# Side-chain changes in a minibinder against a bacterial RNA-binding protein

The target is a bacterial RNA-binding protein: MTITHSLKILPQYFAAVTEGRKTFEIRKNDRGFHEGDFIVLREWNGQEFTGGEIAKRITYITDFEQQPGFVVMGFQ

The starting binder, our first parent: GLSIDQMFDKMEAQLEKVADPEIVAPMVKMMPKRRPRGKRLFAERVAAAGNNLSPAEERELRRDIVYDLYQEIDAKVFAGEDD

Folding the sequences together gives this model.
Amino acid sequence: MTITHSLKILPQYFAAVTEGRKTFEIRKNDRGFHEGDFIVLREWNGQEFTGGEIAKRITYITDFEQQPGFVVMGFQ
Amino acid sequence: GLSIDQMFDKMEAQLEKVADPEIVAPMVKMMPKRRPRGKRLFAERVAAAGNNLSPAEERELRRDIVYDLYQEIDAKVFAGEDD
């Protein structure tokens, strides 16, 4: 079963992702991210969603320090 | 527990695995300047706590410091923030 995670992202980083300049994230592992899951990055300007969204698949993930950990995830 | 330097070593290795070299190289190039800052911040925070942190608390503090310094680099590389 493939899981999709919805994540907020600020406009400057959203632009970097949509332009292909940024293909990774380091985030608190508060969702149980796994390789093969999808993320939907939703552009959030700090007050509201702008309507910008982009879907990516997690192609690489590993823990950075355990409990509560951070994950380093790559996506395409 | 990893030292500040070891955490940066691990983060750099993970960044080189997570994405193409040209995407992550700007991040990695900015990390050497953050290592001495991370060590100073850790020493300052331990002193502010009266040297009463447990080993688990010290590990968490080192992790949080390294993550905060990563976020500073991430913003400079991808969000257009100045140095």
């Amino acid at each position: 079963m493939t899981i999709t995670h919805s994540l907020k992202i600020l406009p400057q980083y959203f632009a970097a992702v949509t332009e292909g300049r940024k293909t990774f994230e380091i985030r608190k592992n508060d969702r149980g991210f796994h390789e093969g899951d999808f993320i939907v990055l939703r552009e959030w300007n700090g007050q509201e969603f702008t309507g910008g969204e982009i879907a990516k698949r997690i192609t690489y993930i590993t823990d950075f320090e355990q409990q509560p950990g951070f994950v380093v995830m790559g996506f395409q | 527990g990893l030292s500040i330097d070891q955490m940066f070593d691990k983060m750099e290795a993970q960044l080189e695995k997570v994405a193409d070299p040209e995407i992550v190289a700007p991040m990695v190039k900015m990390m050497p300047k953050r290592r001495p800052r991370g060590k100073r911040l850790f020493a300052e925070r331990v002193a502010a706590a009266g040297n009463n942190l447990s080993p688990a608390e010290e590990r968490e503090l080192r992790r949080d410091i390294v993550y905060d310094l990563y976020q500073e680099i991430d913003a400079k590389v991808f969000a257009g923030e100045d140095d």

Every structure and outcome below comes from computed predictions, not from measurements.

## Aspartate 74 to lysine

The Lys74 mutant shows a large loss in predicted affinity. In the parent, Asp74 on helix 3 forms a salt bridge with target Lys22. Lysine would put like charges together, a plausible cause, although the mutant cannot be placed reliably on the target.

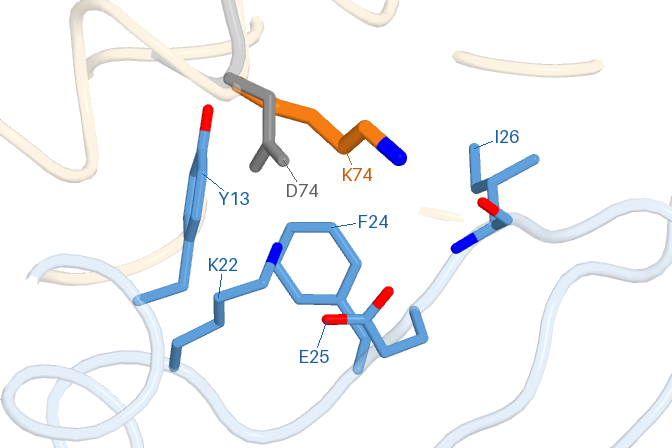
Aspartate 74 (gray) to lysine (orange), overlaid on the parent's pose, with target residues including Lys22 and Glu25 in blue. Dashes in these pictures mark polar contacts in a single prediction; the discussion ignores those that don't recur across predictions.

## Valine 66 to glutamate, alanine 79 to valine

This pair of changes is predicted to reduce affinity sharply. Both lie on helix 3, where Val66 grazes target Phe64 and Ala79 rests against target Gln12 and Tyr13. No dependable complex emerges, so we cannot tell whether the new charge or the added bulk is responsible.

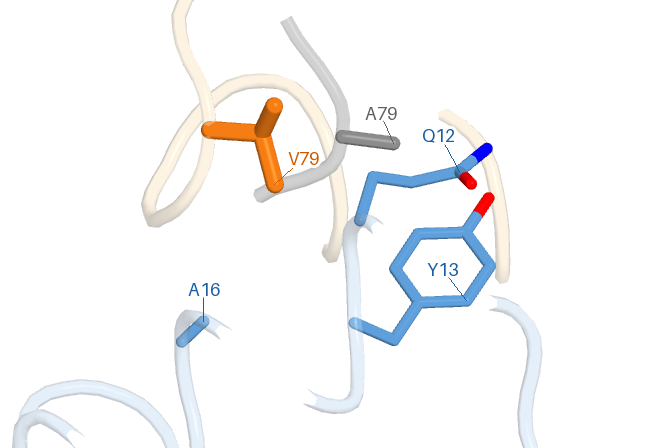
Alanine 79 to valine, with target Gln12, Tyr13 and Ala16.

## Aspartate 74 to tyrosine, phenylalanine 78 to tryptophan

As modelled, this mutant binds far less favorably than the parent. Phe78 on helix 3 normally nestles among target Tyr13, Ala16, Arg21, Lys22 and Phe24. Tryptophan may overfill that site, and Tyr74 cannot supply the salt bridge, but the mutant's placement is too uncertain to confirm either idea.

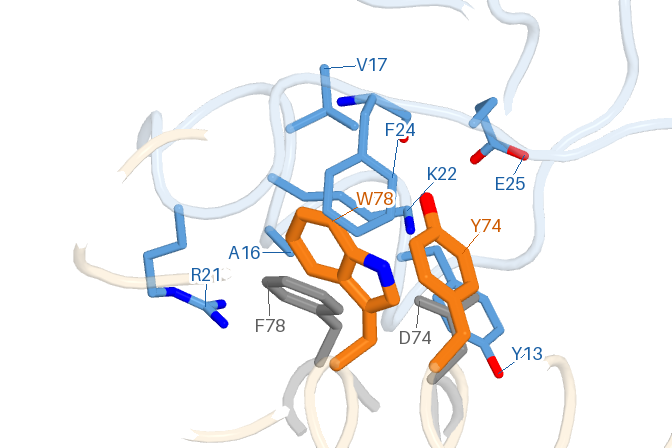
Aspartate 74 to tyrosine and phenylalanine 78 to tryptophan, overlaid on the parent's pose near target Tyr13, Lys22 and Phe24.

## Leucine 2 to glutamine, alanine 75 to leucine

Once Gln2 and Leu75 are in the sequence, affinity is expected to be lower. Binder loop residue 2 loses its faint contact with target Glu65. On helix 3, position 75 trades a backbone hydrogen bond to target Tyr13 for packing against target Arg27. The binder shifts, perhaps to accommodate leucine, and its Val18 leaves target Phe24 and Val72.

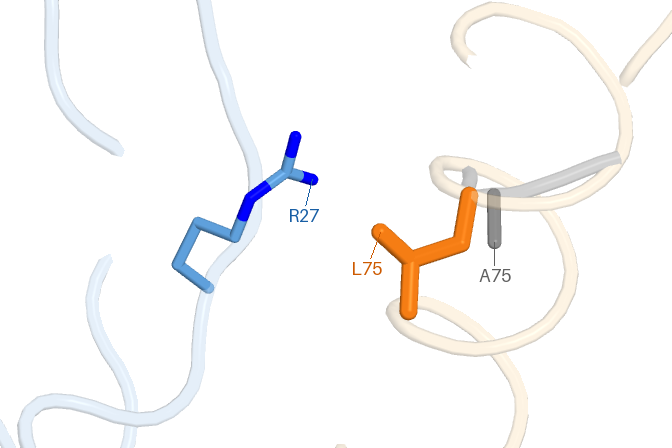
Alanine 75 to leucine beside target Arg27, with the parent overlaid on the new pose.

## Proline 26 to lysine, arginine 63 to serine

These changes bring a gain in predicted affinity, and the mutant becomes the parent. Position 26 on helix 2 makes no lasting target contact either way. On helix 3, Arg63 lies against target Glu65, Pro68 and Phe70, whereas Ser63 only brushes target Pro68, Gly69 and Phe70.

Helix 1 gains hydrogen bonds, from Gln14 to target Tyr60 and from the Val18 backbone to target Thr23. A smaller residue 63 may let the binder settle closer, or removing proline may steady helix 2; the pair does not separate these effects.

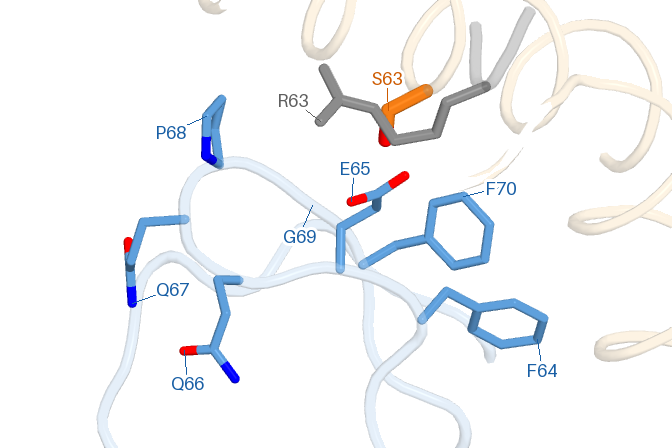
Arginine 63 to serine, with target Glu65, Pro68 and Phe70.

## Leucine 15 to lysine, phenylalanine 78 to tyrosine

For the binder facing this target, the pair is computed to be strongly affinity-reducing. The parent's Leu15, on helix 1, and Phe78 both touch target Phe24. A charge and a hydroxyl may suit that nonpolar ring poorly, though there is no trustworthy mutant pose to inspect.

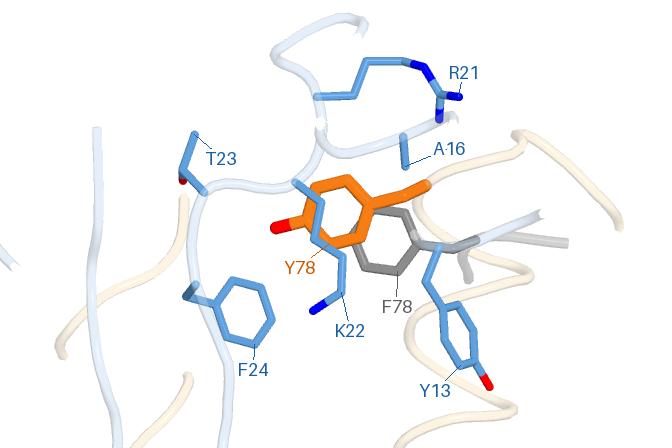
Phenylalanine 78 to tyrosine, with target Tyr13, Arg21 and Phe24.

## Methionine 27 to phenylalanine, aspartate 64 to tryptophan

In the modelled complex, this mutant binds about as favorably as the parent, which we keep. Phe27 on helix 2 meets target Phe24, just as methionine does. Trp64 on helix 3 reaches target Lys28 and Phe70, where aspartate has no stable contact. Extra contact need not improve a design.

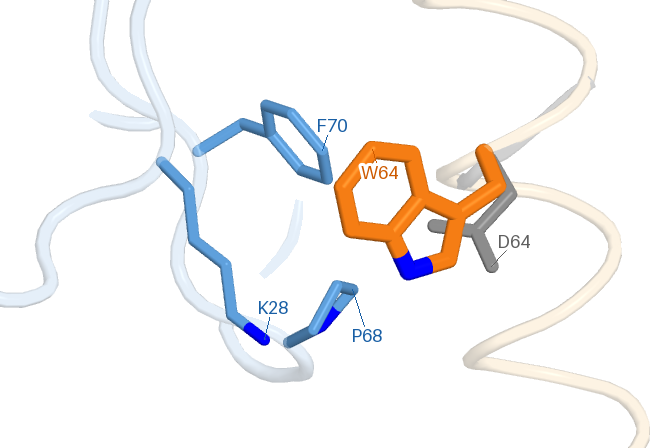
Aspartate 64 to tryptophan, with target Lys28, Pro68 and Phe70.

## Tyrosine 67 to phenylalanine, alanine 75 to valine

With Phe67 and Val75 in helix 3, predicted affinity is much lower. Phe67 keeps tyrosine's packing against target Ile26, Arg27 and Phe70, but Val75 loses the backbone hydrogen bond to target Tyr13, and binder Ile23 leaves target Phe24. Either the missing hydroxyl or the branched valine could be responsible.

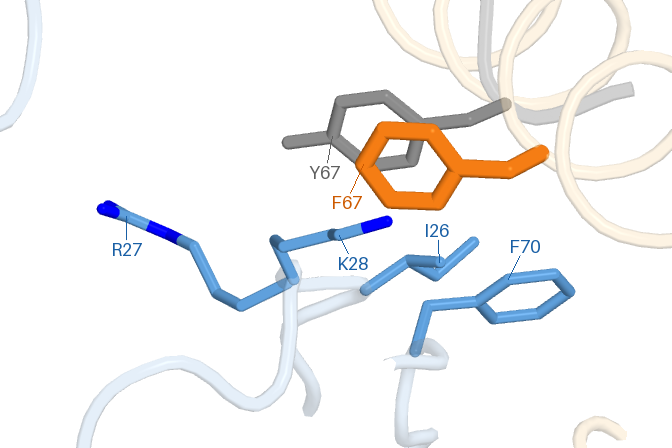
Tyrosine 67 to phenylalanine, with target Ile26, Arg27 and Phe70.

## Serine 63 to asparagine, phenylalanine 78 to tyrosine

The result is a large predicted affinity loss. Asn63 rests on target Phe70, while Tyr78 keeps phenylalanine's neighbors and adds a hydrogen bond to the backbone of target Arg21. These local contacts do not explain the loss. Elsewhere, binder Met11 and Ile23 part from target Ile26 and Phe24, respectively, suggesting a poorer overall fit.

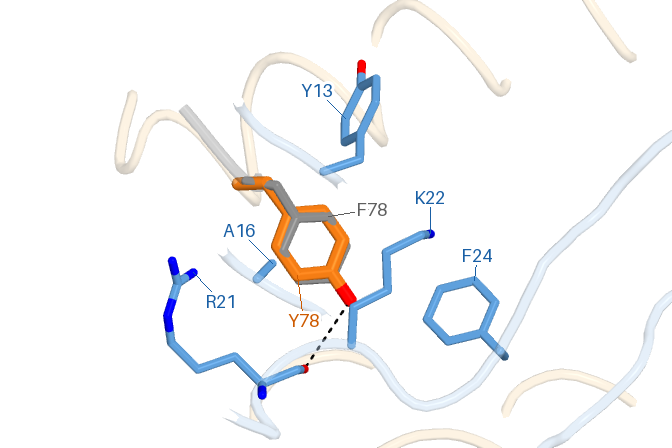
Phenylalanine 78 to tyrosine, among target Tyr13, Ala16, Arg21, Lys22 and Phe24.

## Methionine 7 to phenylalanine, serine 63 to leucine

Together, these changes are predicted to reduce affinity. Light touches become firmer packing: Phe7 on helix 1 against target Phe64, and Leu63 against target Phe70. The contacts offer no clear cause, though the outcome fits a preference for a small residue 63.

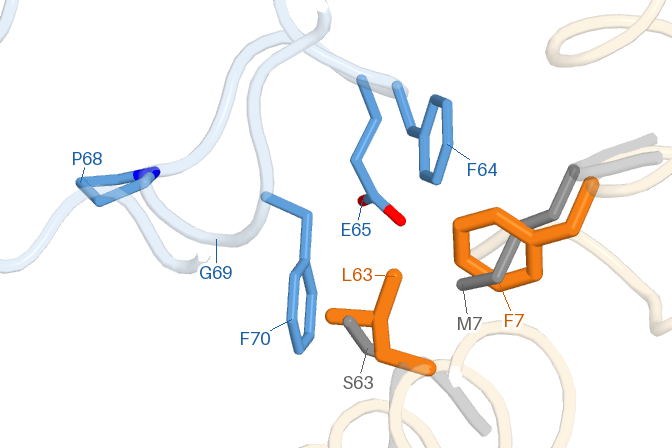
Methionine 7 to phenylalanine and serine 63 to leucine, with target Phe64 and Phe70.

## Methionine 7 to tyrosine, alanine 75 to methionine

In the computed complex, this mutant binds less favorably than the parent. Tyr7, like methionine, only skims target Phe64. Met75 hardly engages target Tyr13 and lacks alanine's backbone hydrogen bond to it, so the added bulk seems to buy nothing.

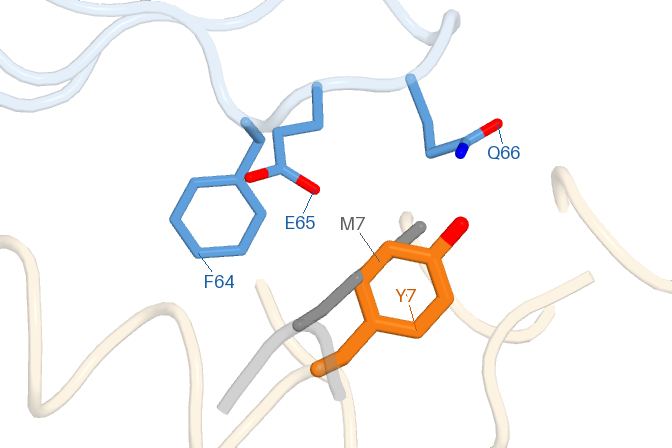
Methionine 7 to tyrosine, with target Phe64, Glu65 and Gln66.

## Tyrosine 67 to tryptophan, aspartate 74 to tryptophan

Once both tryptophans are present, expected affinity is far lower, and no convincing pose is found. Trp67 may not fit tyrosine's place against target Ile26, Arg27 and Phe70. Trp74 also removes the negative charge that pairs with target Lys22.

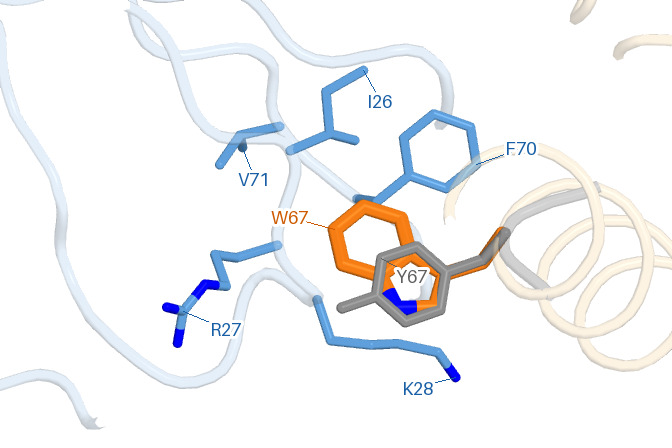
Tyrosine 67 to tryptophan, overlaid on the parent's pose near target Ile26, Arg27 and Phe70.

## Glutamine 14 to isoleucine

The Ile14 mutant gains predicted affinity and becomes the parent. On helix 1, Gln14 hydrogen-bonds to target Tyr60 and lies against target Thr62, Phe64 and Val72. Isoleucine gives up the first contact but keeps the others, and binder Met11 now also reaches target Val72. This lone change earns the credit, probably because a largely nonpolar patch prefers hydrocarbon to an amide.

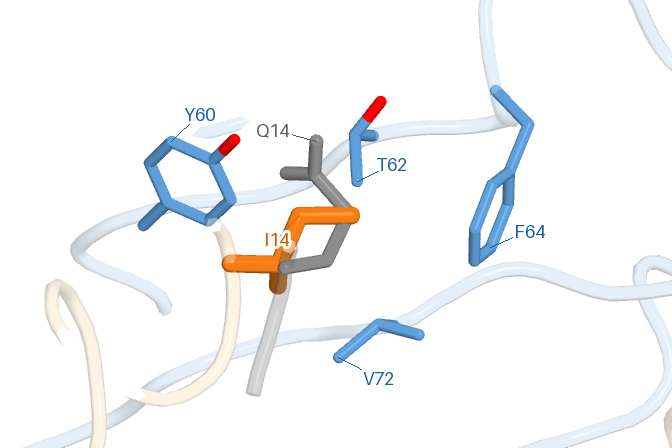
Glutamine 14 to isoleucine, with target Tyr60, Thr62, Phe64 and Val72.

## Isoleucine 14 to glutamate, alanine 19 to tyrosine

For this complex, the pair is predicted to cut affinity severely. Glu14 restores the hydrogen bond to target Tyr60 but abandons target Phe64 and Val72, consistent with that patch favoring a nonpolar partner. In a binder loop, Tyr19 keeps alanine's contact with target Phe24 and adds target Lys22; its bulk may share the blame.

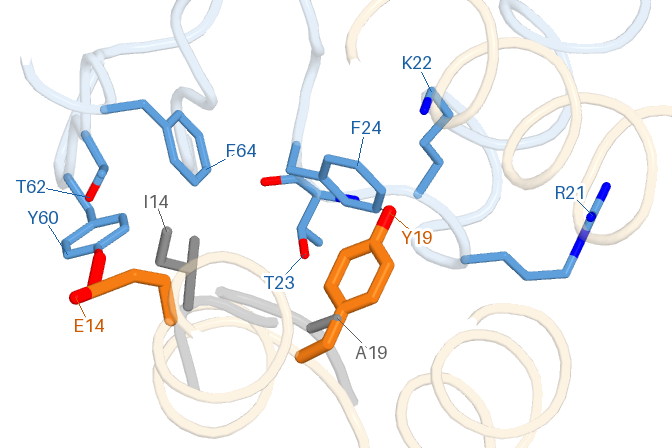
Isoleucine 14 to glutamate and alanine 19 to tyrosine, with target Lys22, Phe24, Tyr60 and Thr62.

## Alanine 75 to isoleucine

As modelled, the Ile75 mutant binds less favorably than the parent. Both residues merely graze target Tyr13, so direct contacts explain little. Still, this change stands alone, supporting the inference from the leucine, valine and methionine mutants that position 75 should stay small.

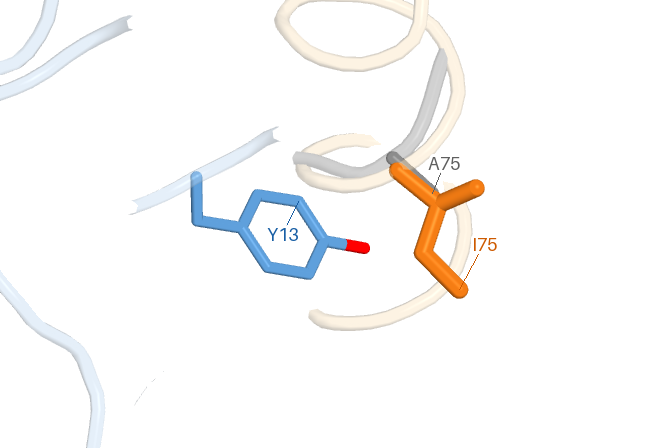
Alanine 75 to isoleucine, beside target Tyr13.

## Serine 63 to isoleucine, tyrosine 67 to phenylalanine

With Ile63 and Phe67 in place, affinity is predicted to fall. In this parent, Ser63 hydrogen-bonds to target Gln67 and the backbone of target Pro68; isoleucine instead leans on target Glu65 and Phe70. Phe67 loses tyrosine's contacts with target Arg27 and Lys28, and binder Lys10 loses its salt bridge to target Glu65. Either missing hydroxyl could matter.

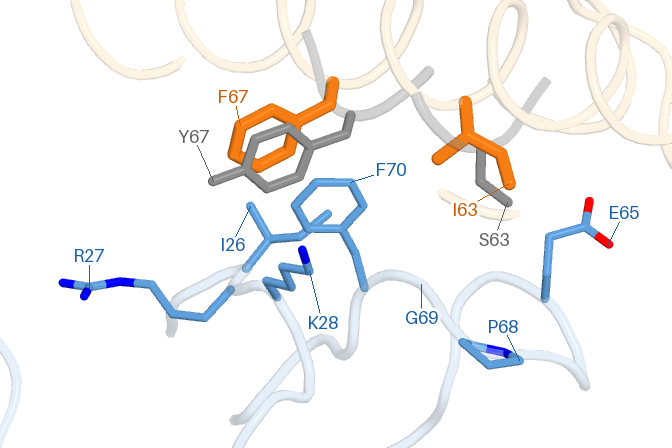
Serine 63 to isoleucine and tyrosine 67 to phenylalanine, with target Ile26, Lys28, Pro68 and Phe70.

## Glutamate 60 to lysine, tyrosine 70 to methionine

These helix 3 changes give a predicted affinity gain, and both are kept. Glu60 scarcely meets target Pro68, while Lys60 sits near the like-charged target Lys28, which hardly explains an improvement. Met70 retains tyrosine's contact with target Ile26 but releases target Phe70, which binder Met11 now reaches. Flexible methionine may make room for helix 1, though neither change is tested alone.

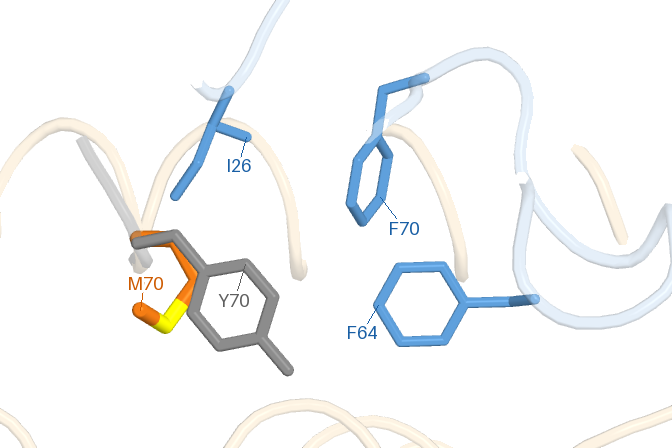
Tyrosine 70 to methionine, with target Ile26, Phe64 and Phe70.

## The final design

This last mutant is the best overall, with far better predicted binding than the start. It carries glutamine 14 to isoleucine, proline 26 to lysine, glutamate 60 to lysine, arginine 63 to serine and tyrosine 70 to methionine, and its interface is modelled with confidence.

Its sequence: GLSIDQMFDKMEAILEKVADPEIVAKMVKMMPKRRPRGKRLFAERVAAAGNNLSPAEERKLRSDIVYDLMQEIDAKVFAGEDD

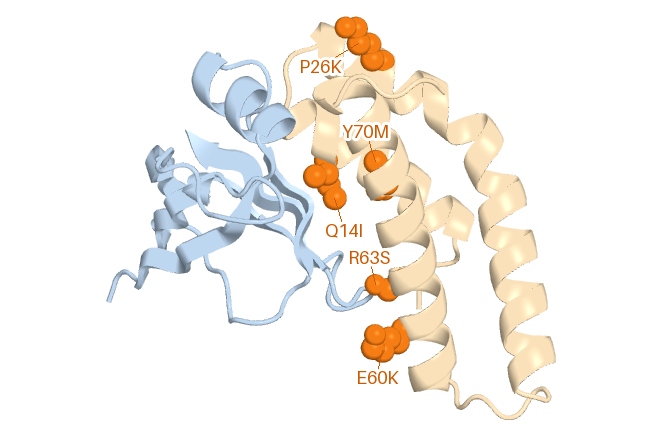
The final complex, with the target pale blue, the binder pale orange and side chains that differ from the start as orange spheres.

## What this target wants from a binder

The predictions favor a nonpolar face on binder helix 1: Met11 and Ile14 against target Phe64 and Val72, and Leu15 and Val18 against target Phe24. The evidence is cleanest at binder position 14, where isoleucine beats glutamine despite losing a hydrogen bond.

On helix 3, they favor keeping Tyr67 against target Ile26 and Phe70, an acidic residue 74 opposite target Lys22, and Phe78 between target Tyr13 and Phe24. Alanine suits binder position 75. A small serine at 63 and a flexible methionine at 70 also appear suitable, though each arrives with another change.

They disfavor reversing the charge at binder position 74 or enlarging residue 75. Paired changes also caution against charges at 14 and 15, bulk at 63, and other aromatic rings at 67 and 78. An added contact is not enough by itself: always check what the rest of the modelled interface gives up.